# Fitting a minibinder to FKBP4

The starting design is a 79-residue minibinder that lays a strand alongside a strand of its target, an FKBP-type domain of the human peptidyl-prolyl isomerase FKBP4. All structures and binding outcomes here are computed, not measured.

Target sequence: GAIVEVALEGYYKDKLFDQRELRFEIGEGENLDLPYGLERAIQRMEKGEHSIVYLKPSYAFGSVGKEKFQIPPNAELKYELHLKSFE

Starting design: NSNRIRYRTMDADGYEKLMNELVAQGMSEDEAEDVVFDFYDRYMHAALARGVSIEEAFERADAEAERIAKELEARRKAQ

This is the structural model for those sequences.
Amino acid sequence: GAIVEVALEGYYKDKLFDQRELRFEIGEGENLDLPYGLERAIQRMEKGEHSIVYLKPSYAFGSVGKEKFQIPPNAELKYELHLKSFE
Amino acid sequence: NSNRIRYRTMDADGYEKLMNELVAQGMSEDEAEDVVFDFYDRYMHAALARGVSIEEAFERADAEAERIAKELEARRKAQ
């Protein structure tokens, strides 16, 4: 998979739960607590793009949620992204 | 340009249904993806310009994508 560098802010019900700048290989985002749909959105972005990404639960953390971020099951998420590089 | 905010959604219903139908019409996945993301981006900008909230605008865009997919499917199956 491609190597990406992204600045992200993740929101649940408008409350910031995740704010990081990451460099990682596409396909390994789960190990960094990134939802599935976020990786798919990143793969479709252009280098330098700023985007607001809306994730329905099945593309987010699904029926399990994410305890680390206090995200309950079946949560919709919003991410603000800046794709810095895509190799 | 790089300063323009783009709006994207990863939705199980409207997004996937429109993607699948465009591919069924003969479009490549890459072409279909471009069309679908452009649709959402344009829809979002228009809705936000009218004062619709981001969440409402995404819900409306998704509903419209699903409607378009159903219409295209009906036309294809009637041929």

Residues belong to the binder unless marked as the target's. Arg6, Arg8 and Met10 form backbone hydrogen bonds along target His50, Ile52, Tyr54 and Lys56. Met10 also nestles against target Arg40, Ala41, Leu55 and Tyr59, while Glu33 and Phe37, in the second helix, meet target Arg44.

## The strand and its flanking loops

Round 1. Loop residue Asp11 only grazes target Lys56 and Tyr59. What does D11W do?

Prediction: Computed binding goes up slightly, making this the current lead. Trp11 merely brushes target Lys56, so the contacts do not explain the gain.

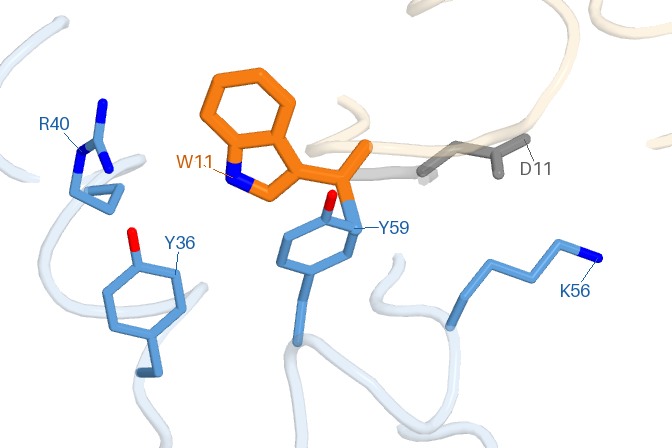
D11W, with the old side chain gray, the new one orange, and target Tyr36, Arg40, Lys56 and Tyr59 blue. Dashes in these pictures mark polar contacts in a single prediction; the text goes by what most predictions agree on, which may be fewer bonds.

Round 2. Ile5 and Tyr7 rest on target Ile52, Ser2 skims target Gly48 and His50, and Trp11 brushes target Lys56. How do S2L, I5W, Y7L and W11M fare?

Prediction: The modelled interaction gets weaker, and the edits are dropped. No reliable pose emerges to show why.

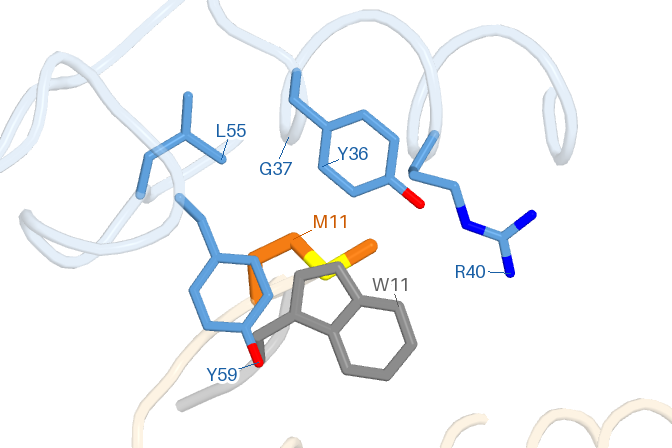
W11M near target Tyr36, Gly37, Arg40, Leu55 and Tyr59.

Round 3. Arg6 lies against target Glu49, while Arg8 forms a salt bridge with it and touches target Arg44 and Met45. What follows from R6T and R8K, with W11V beside target Lys56?

Prediction: Predicted binding is improved, and all three edits carry forward. Thr6 hydrogen-bonds to target Glu49, Ser51 and the His50 backbone. Lys8 keeps the salt bridge, hydrogen-bonds to target Ser51 and contacts target Ala41, Arg44 and Val53. Val11 settles against target Lys56. Smaller side chains may fit more closely here, though no single edit can be credited.

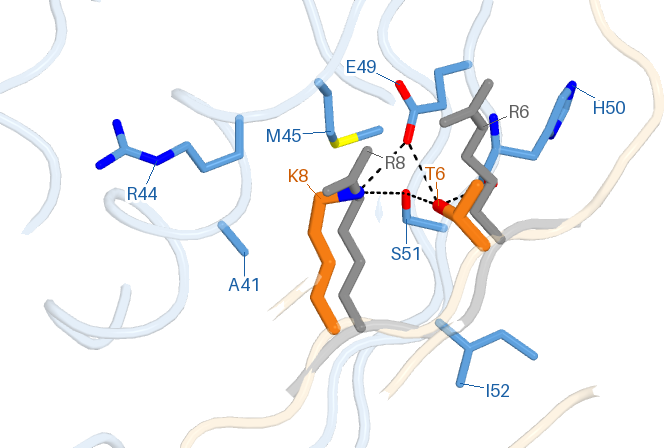
R8K and R6T among target Ala41, Arg44, Glu49, His50 and Ser51.

Round 4. Thr9 grazes target Tyr54, and target Lys56 meets Val11 closely and Ala12 faintly. What about T9Q, V11Y and A12D?

Prediction: Computed binding goes down, so the current lead stays. Tyr11 contacts target Lys56 and hydrogen-bonds to target Glu76, Gln9 and Asp12 make only glancing contact, and Met10 loses target Ala41. The cause is unclear, but an added hydrogen bond evidently guarantees nothing.

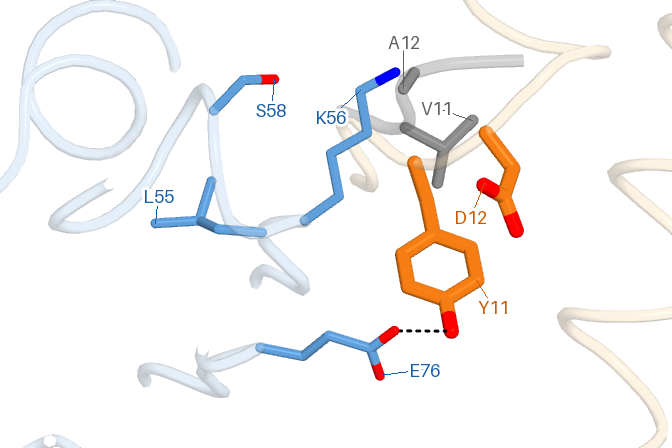
V11Y and A12D beside target Leu55, Lys56, Ser58 and Glu76.

## The strand and the neighbouring helices

Round 5. Ile5 touches target Ile52, Thr6 and Lys8 engage target Glu49 and Ser51, and Tyr15, in the first helix, leans on target Tyr59. What happens with I5P, T6R, K8R and Y15R?

Prediction: The set is predicted to destabilize the complex greatly and is discarded. With no dependable pose, one can only suspect that proline distorts the entry to the strand or that losing the Tyr15 ring is costly.

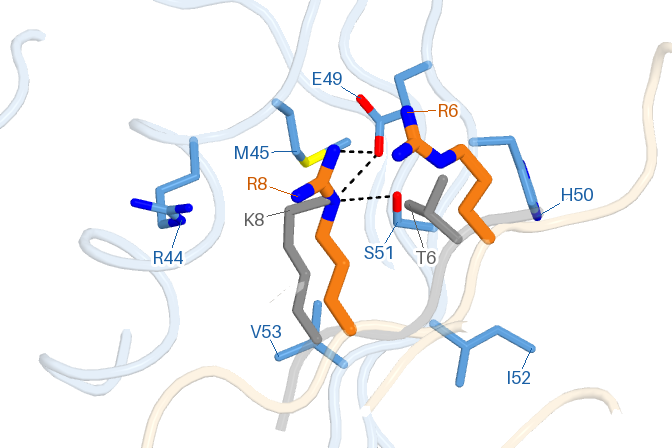
K8R and T6R with target Arg44, Met45 and Glu49 through Val53.

Round 6. Thr6 hydrogen-bonds to target Glu49 and Ser51, Tyr7 covers target Ile52 and Tyr54, Val11 meets target Lys56, and Val23, in the first helix, has no lasting target contact. Where do T6R, Y7F, V11G and V23I take the design?

Prediction: The modelled interaction gets much stronger, and this becomes the current lead. Arg6 gives up threonine's side-chain hydrogen bonds but keeps the backbone pairing, Phe7 rests on target Ile52, and Gly11 hardly touches the target. Elsewhere, Thr9 gains a hydrogen bond to the target Tyr54 backbone, Glu16 one to target Tyr59, and Glu29 a salt bridge to target Arg40. Glycine's backbone freedom may let the loop seat the helices better, although its effect is not isolated.

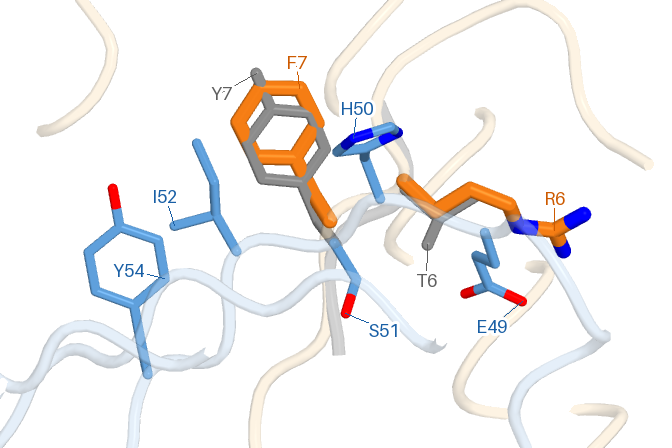
T6R and Y7F along target Glu49, His50, Ser51, Ile52 and Tyr54.

Round 7. Asn1 has no steady target partner, Phe7 sits on target Ile52, Gly11 skims target Lys56 and Tyr59, and Ile54, in the third helix, grazes target Tyr54. What do N1G, F7H, G11A and I54V bring?

Prediction: Computed binding goes down sharply, and none is kept. The pose is uncertain. Polar histidine may suit the hydrophobic target Ile52 poorly, or alanine may restrict the loop.

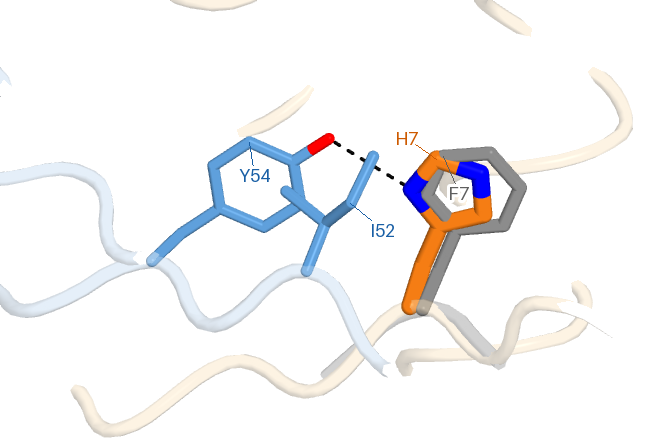
F7H beside target Ile52 and Tyr54.

Round 8. Lys8 pairs with target Glu49, Thr9 bonds to the target Tyr54 backbone, Tyr15 touches target Tyr59, and Asp30, in the second helix, forms a salt bridge with target Arg44. How do K8R, T9V, Y15F and D30E compare?

Prediction: Predicted binding is greatly reduced, leaving the current lead in place. Arg8 and Glu30 preserve their salt bridges, but Val9 trades the hydrogen bond for nonpolar contact and Phe15 slips off target Tyr59. The links from Glu16 to target Tyr59 and from Glu29 to target Arg40 also vanish. The lost hydroxyls at positions 9 and 15 may help organize this region.

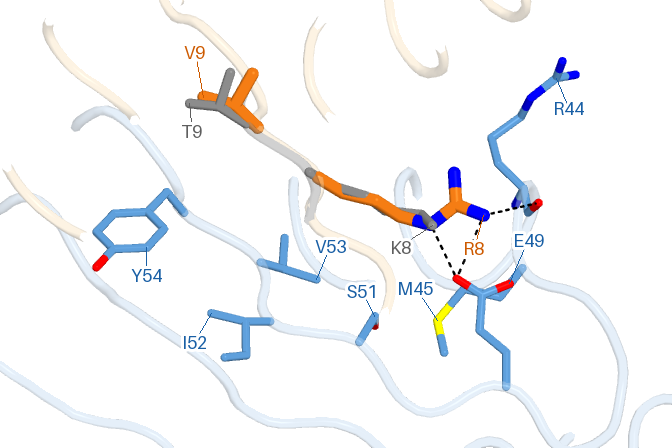
K8R and T9V with target Arg44, Met45, Glu49, Val53 and Tyr54.

## The amino terminus, strand and following loop

Round 9. Asn1 makes no sustained contact with the target. What does N1G do alone?

Prediction: Predicted binding is essentially unchanged, and Asn1 stays. Gly1 likewise finds no partner, suggesting that the other edits account for round 7.

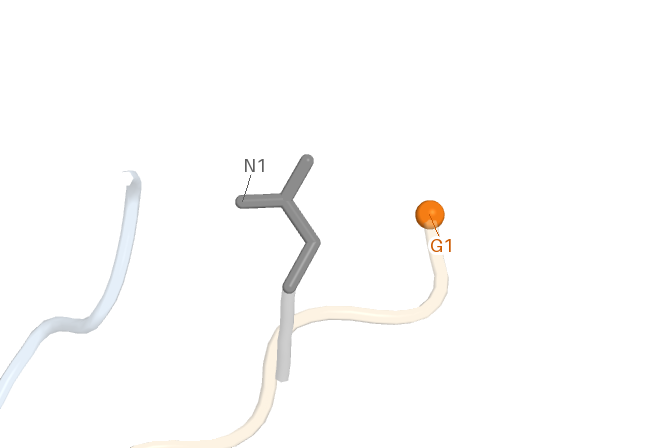
N1G, with the old binder overlaid on the new pose and no target residue near enough to draw.

Round 10. Loop residue Arg4 brushes target His50, Ala12 rests on target Lys56, and Met19, in the first helix, grazes target Arg40. What comes of R4L, A12D and M19Q?

Prediction: The modelled interaction gets much weaker, so the edits are set aside. Asp12 gains a salt bridge with target Lys56, and Leu4 still brushes target His50. However, Gln19 and Glu29 part from target Arg40, Met10 from target Gly37, and Tyr15 from target Tyr59. These losses may outweigh the new charge pair.

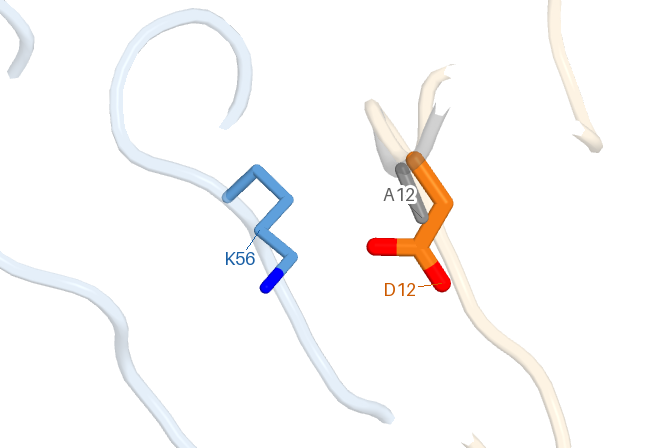
A12D next to target Lys56.

Round 11. Asn1 is unengaged, Lys8 contacts target Glu49 and Val53, Gly11 skims target Lys56 and Tyr59, and Tyr15 leans on that same tyrosine. What is the effect of N1G, K8R, G11A and Y15Q?

Prediction: Computed binding drops steeply, and the current lead holds. No trustworthy pose results, though a stiffer loop or lost aromatic packing is a plausible cause.

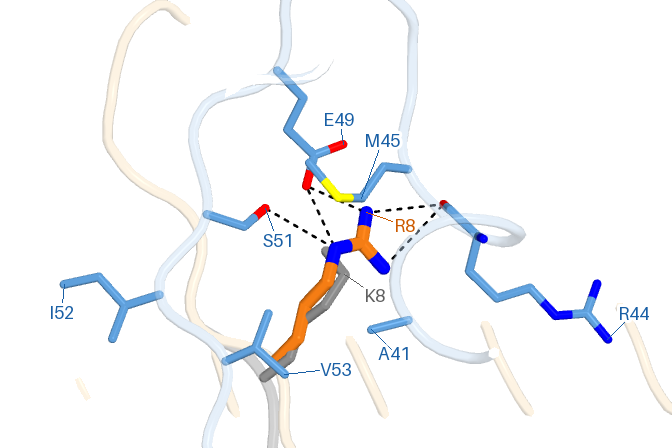
K8R among target Ala41, Arg44, Met45, Glu49, Ser51 and Val53.

Round 12. Lys8 pairs with target Glu49, Thr9 bonds to target Tyr54, and Gly11 and Ala12 lie by target Lys56. How does the complex respond to K8R, T9R, G11D and A12S?

Prediction: Together they are predicted to destabilize it severely, and they are not retained. The binder cannot be placed reliably. Losing the Thr9 hydroxyl or the flexibility of Gly11 could contribute.

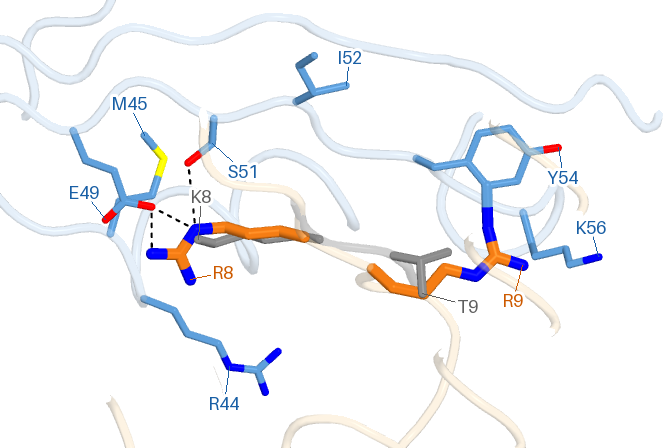
K8R and T9R with target Arg44, Glu49, Ile52, Tyr54 and Lys56.

Round 13. Lys8 forms its salt bridge with target Glu49 and lies against target Val53. What does K8R do by itself?

Prediction: Computed binding stays about level, and Lys8 remains. Arg8 keeps both contacts, touches target Met45, and hydrogen-bonds to target Ser51 and the target Arg44 backbone. Either positive side chain seems to serve, which points to the accompanying edits in rounds 8, 11 and 12.

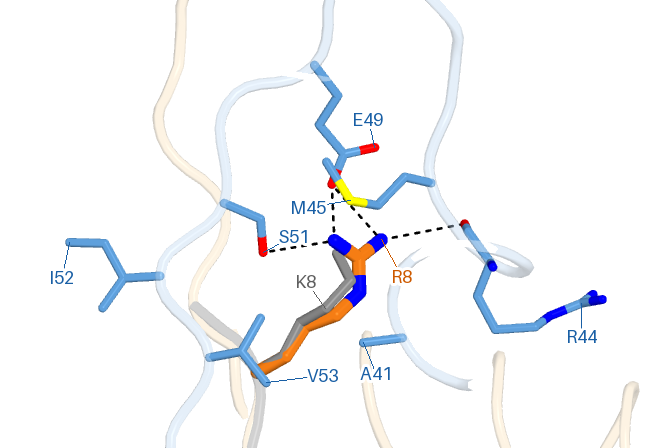
K8R beside target Arg44, Met45, Glu49, Ser51 and Val53.

Round 14. Asn1 still lacks a steady target partner. Does the negative charge of N1E make a difference?

Prediction: The modelled interaction is about as strong as before, and the edit is not adopted. Glu1 also makes no lasting contact, probably because this end lies outside the interface.

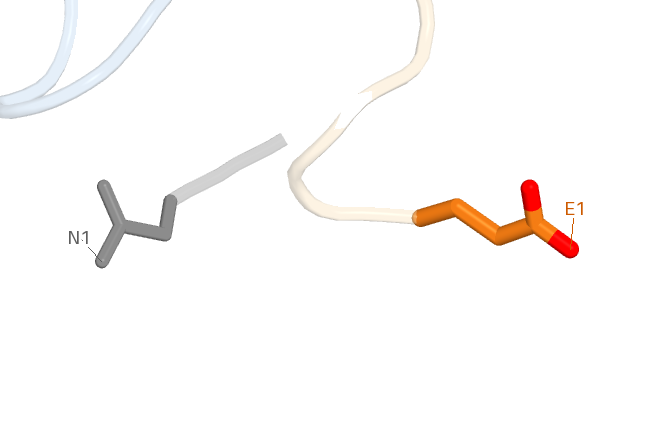
N1E, with the old binder superimposed on the new pose and no target residue within drawing range.

Round 15. Arg6 and Lys8 meet target Glu49, Gly11 grazes target Lys56 and Tyr59, and Phe58, in the third helix, presses on target Tyr54. What results from R6K, K8R, G11P and F58A?

Prediction: Predicted binding is heavily reduced, and the edits are dropped. There is no credible pose to inspect, but proline may constrain the loop, and alanine cannot replace a ring against target Tyr54.

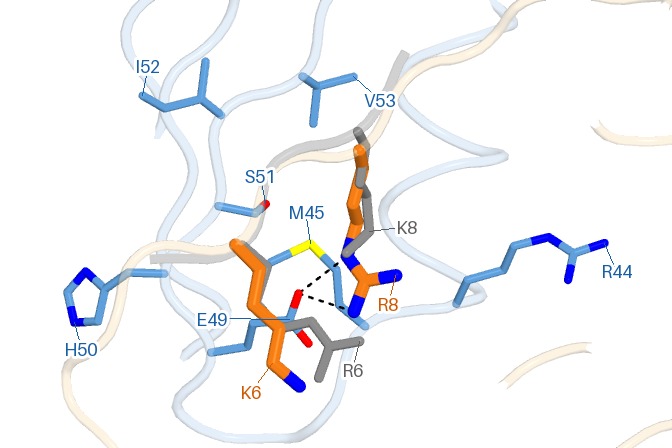
K8R and R6K along target Arg44, Met45 and Glu49 through Val53.

## The whole interface

The best design comes from round 6. It differs from the start by Y7F, R8K, D11G and V23I, and has far stronger predicted binding and a confidently modelled interface.

Final design: NSNRIRFKTMGADGYEKLMNELIAQGMSEDEAEDVVFDFYDRYMHAALARGVSIEEAFERADAEAERIAKELEARRKAQ

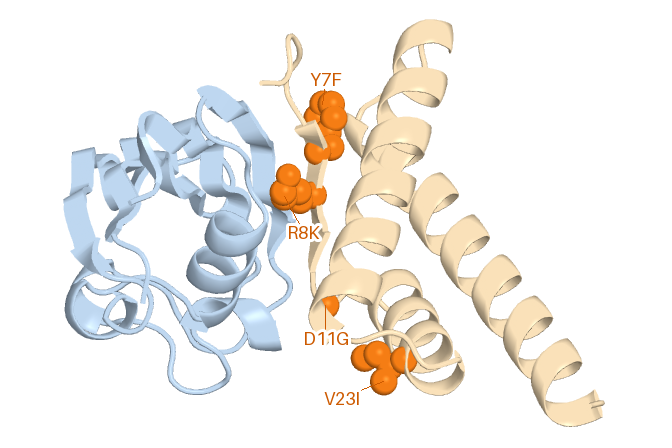
The final complex, with the target pale blue, the binder pale orange and side chains that differ from the start as orange spheres.

The predictions favor a binder strand whose backbone pairs with the target from His50 to Lys56. Along it, they favor hydrophobic side chains at positions 5 and 7 over target Ile52, lysine or arginine at 8 facing the acidic target Glu49, and threonine at 9 by the target Tyr54 backbone. Arg6 also lies against target Glu49, and Met10, never varied, tucks against target Gly37, Arg40, Leu55 and Tyr59.

Beyond the strand, the favored design has small Gly11 and Ala12 in the loop, Tyr15 and Glu16 at target Tyr59, and aromatic Phe37 and Phe58 on target Arg44 and Tyr54, respectively. Acidic Glu29, Asp30, Glu33 and Asp34 complement target Arg40 and Arg44, while position 1 appears tolerant.

The predictions argue against prolines flanking the strand, replacing Thr9, Gly11 or Tyr15, shrinking Phe58, and placing histidine at 7 or aspartate at 12. Each of these cautions rests on combined edits, so the individual costs remain uncertain.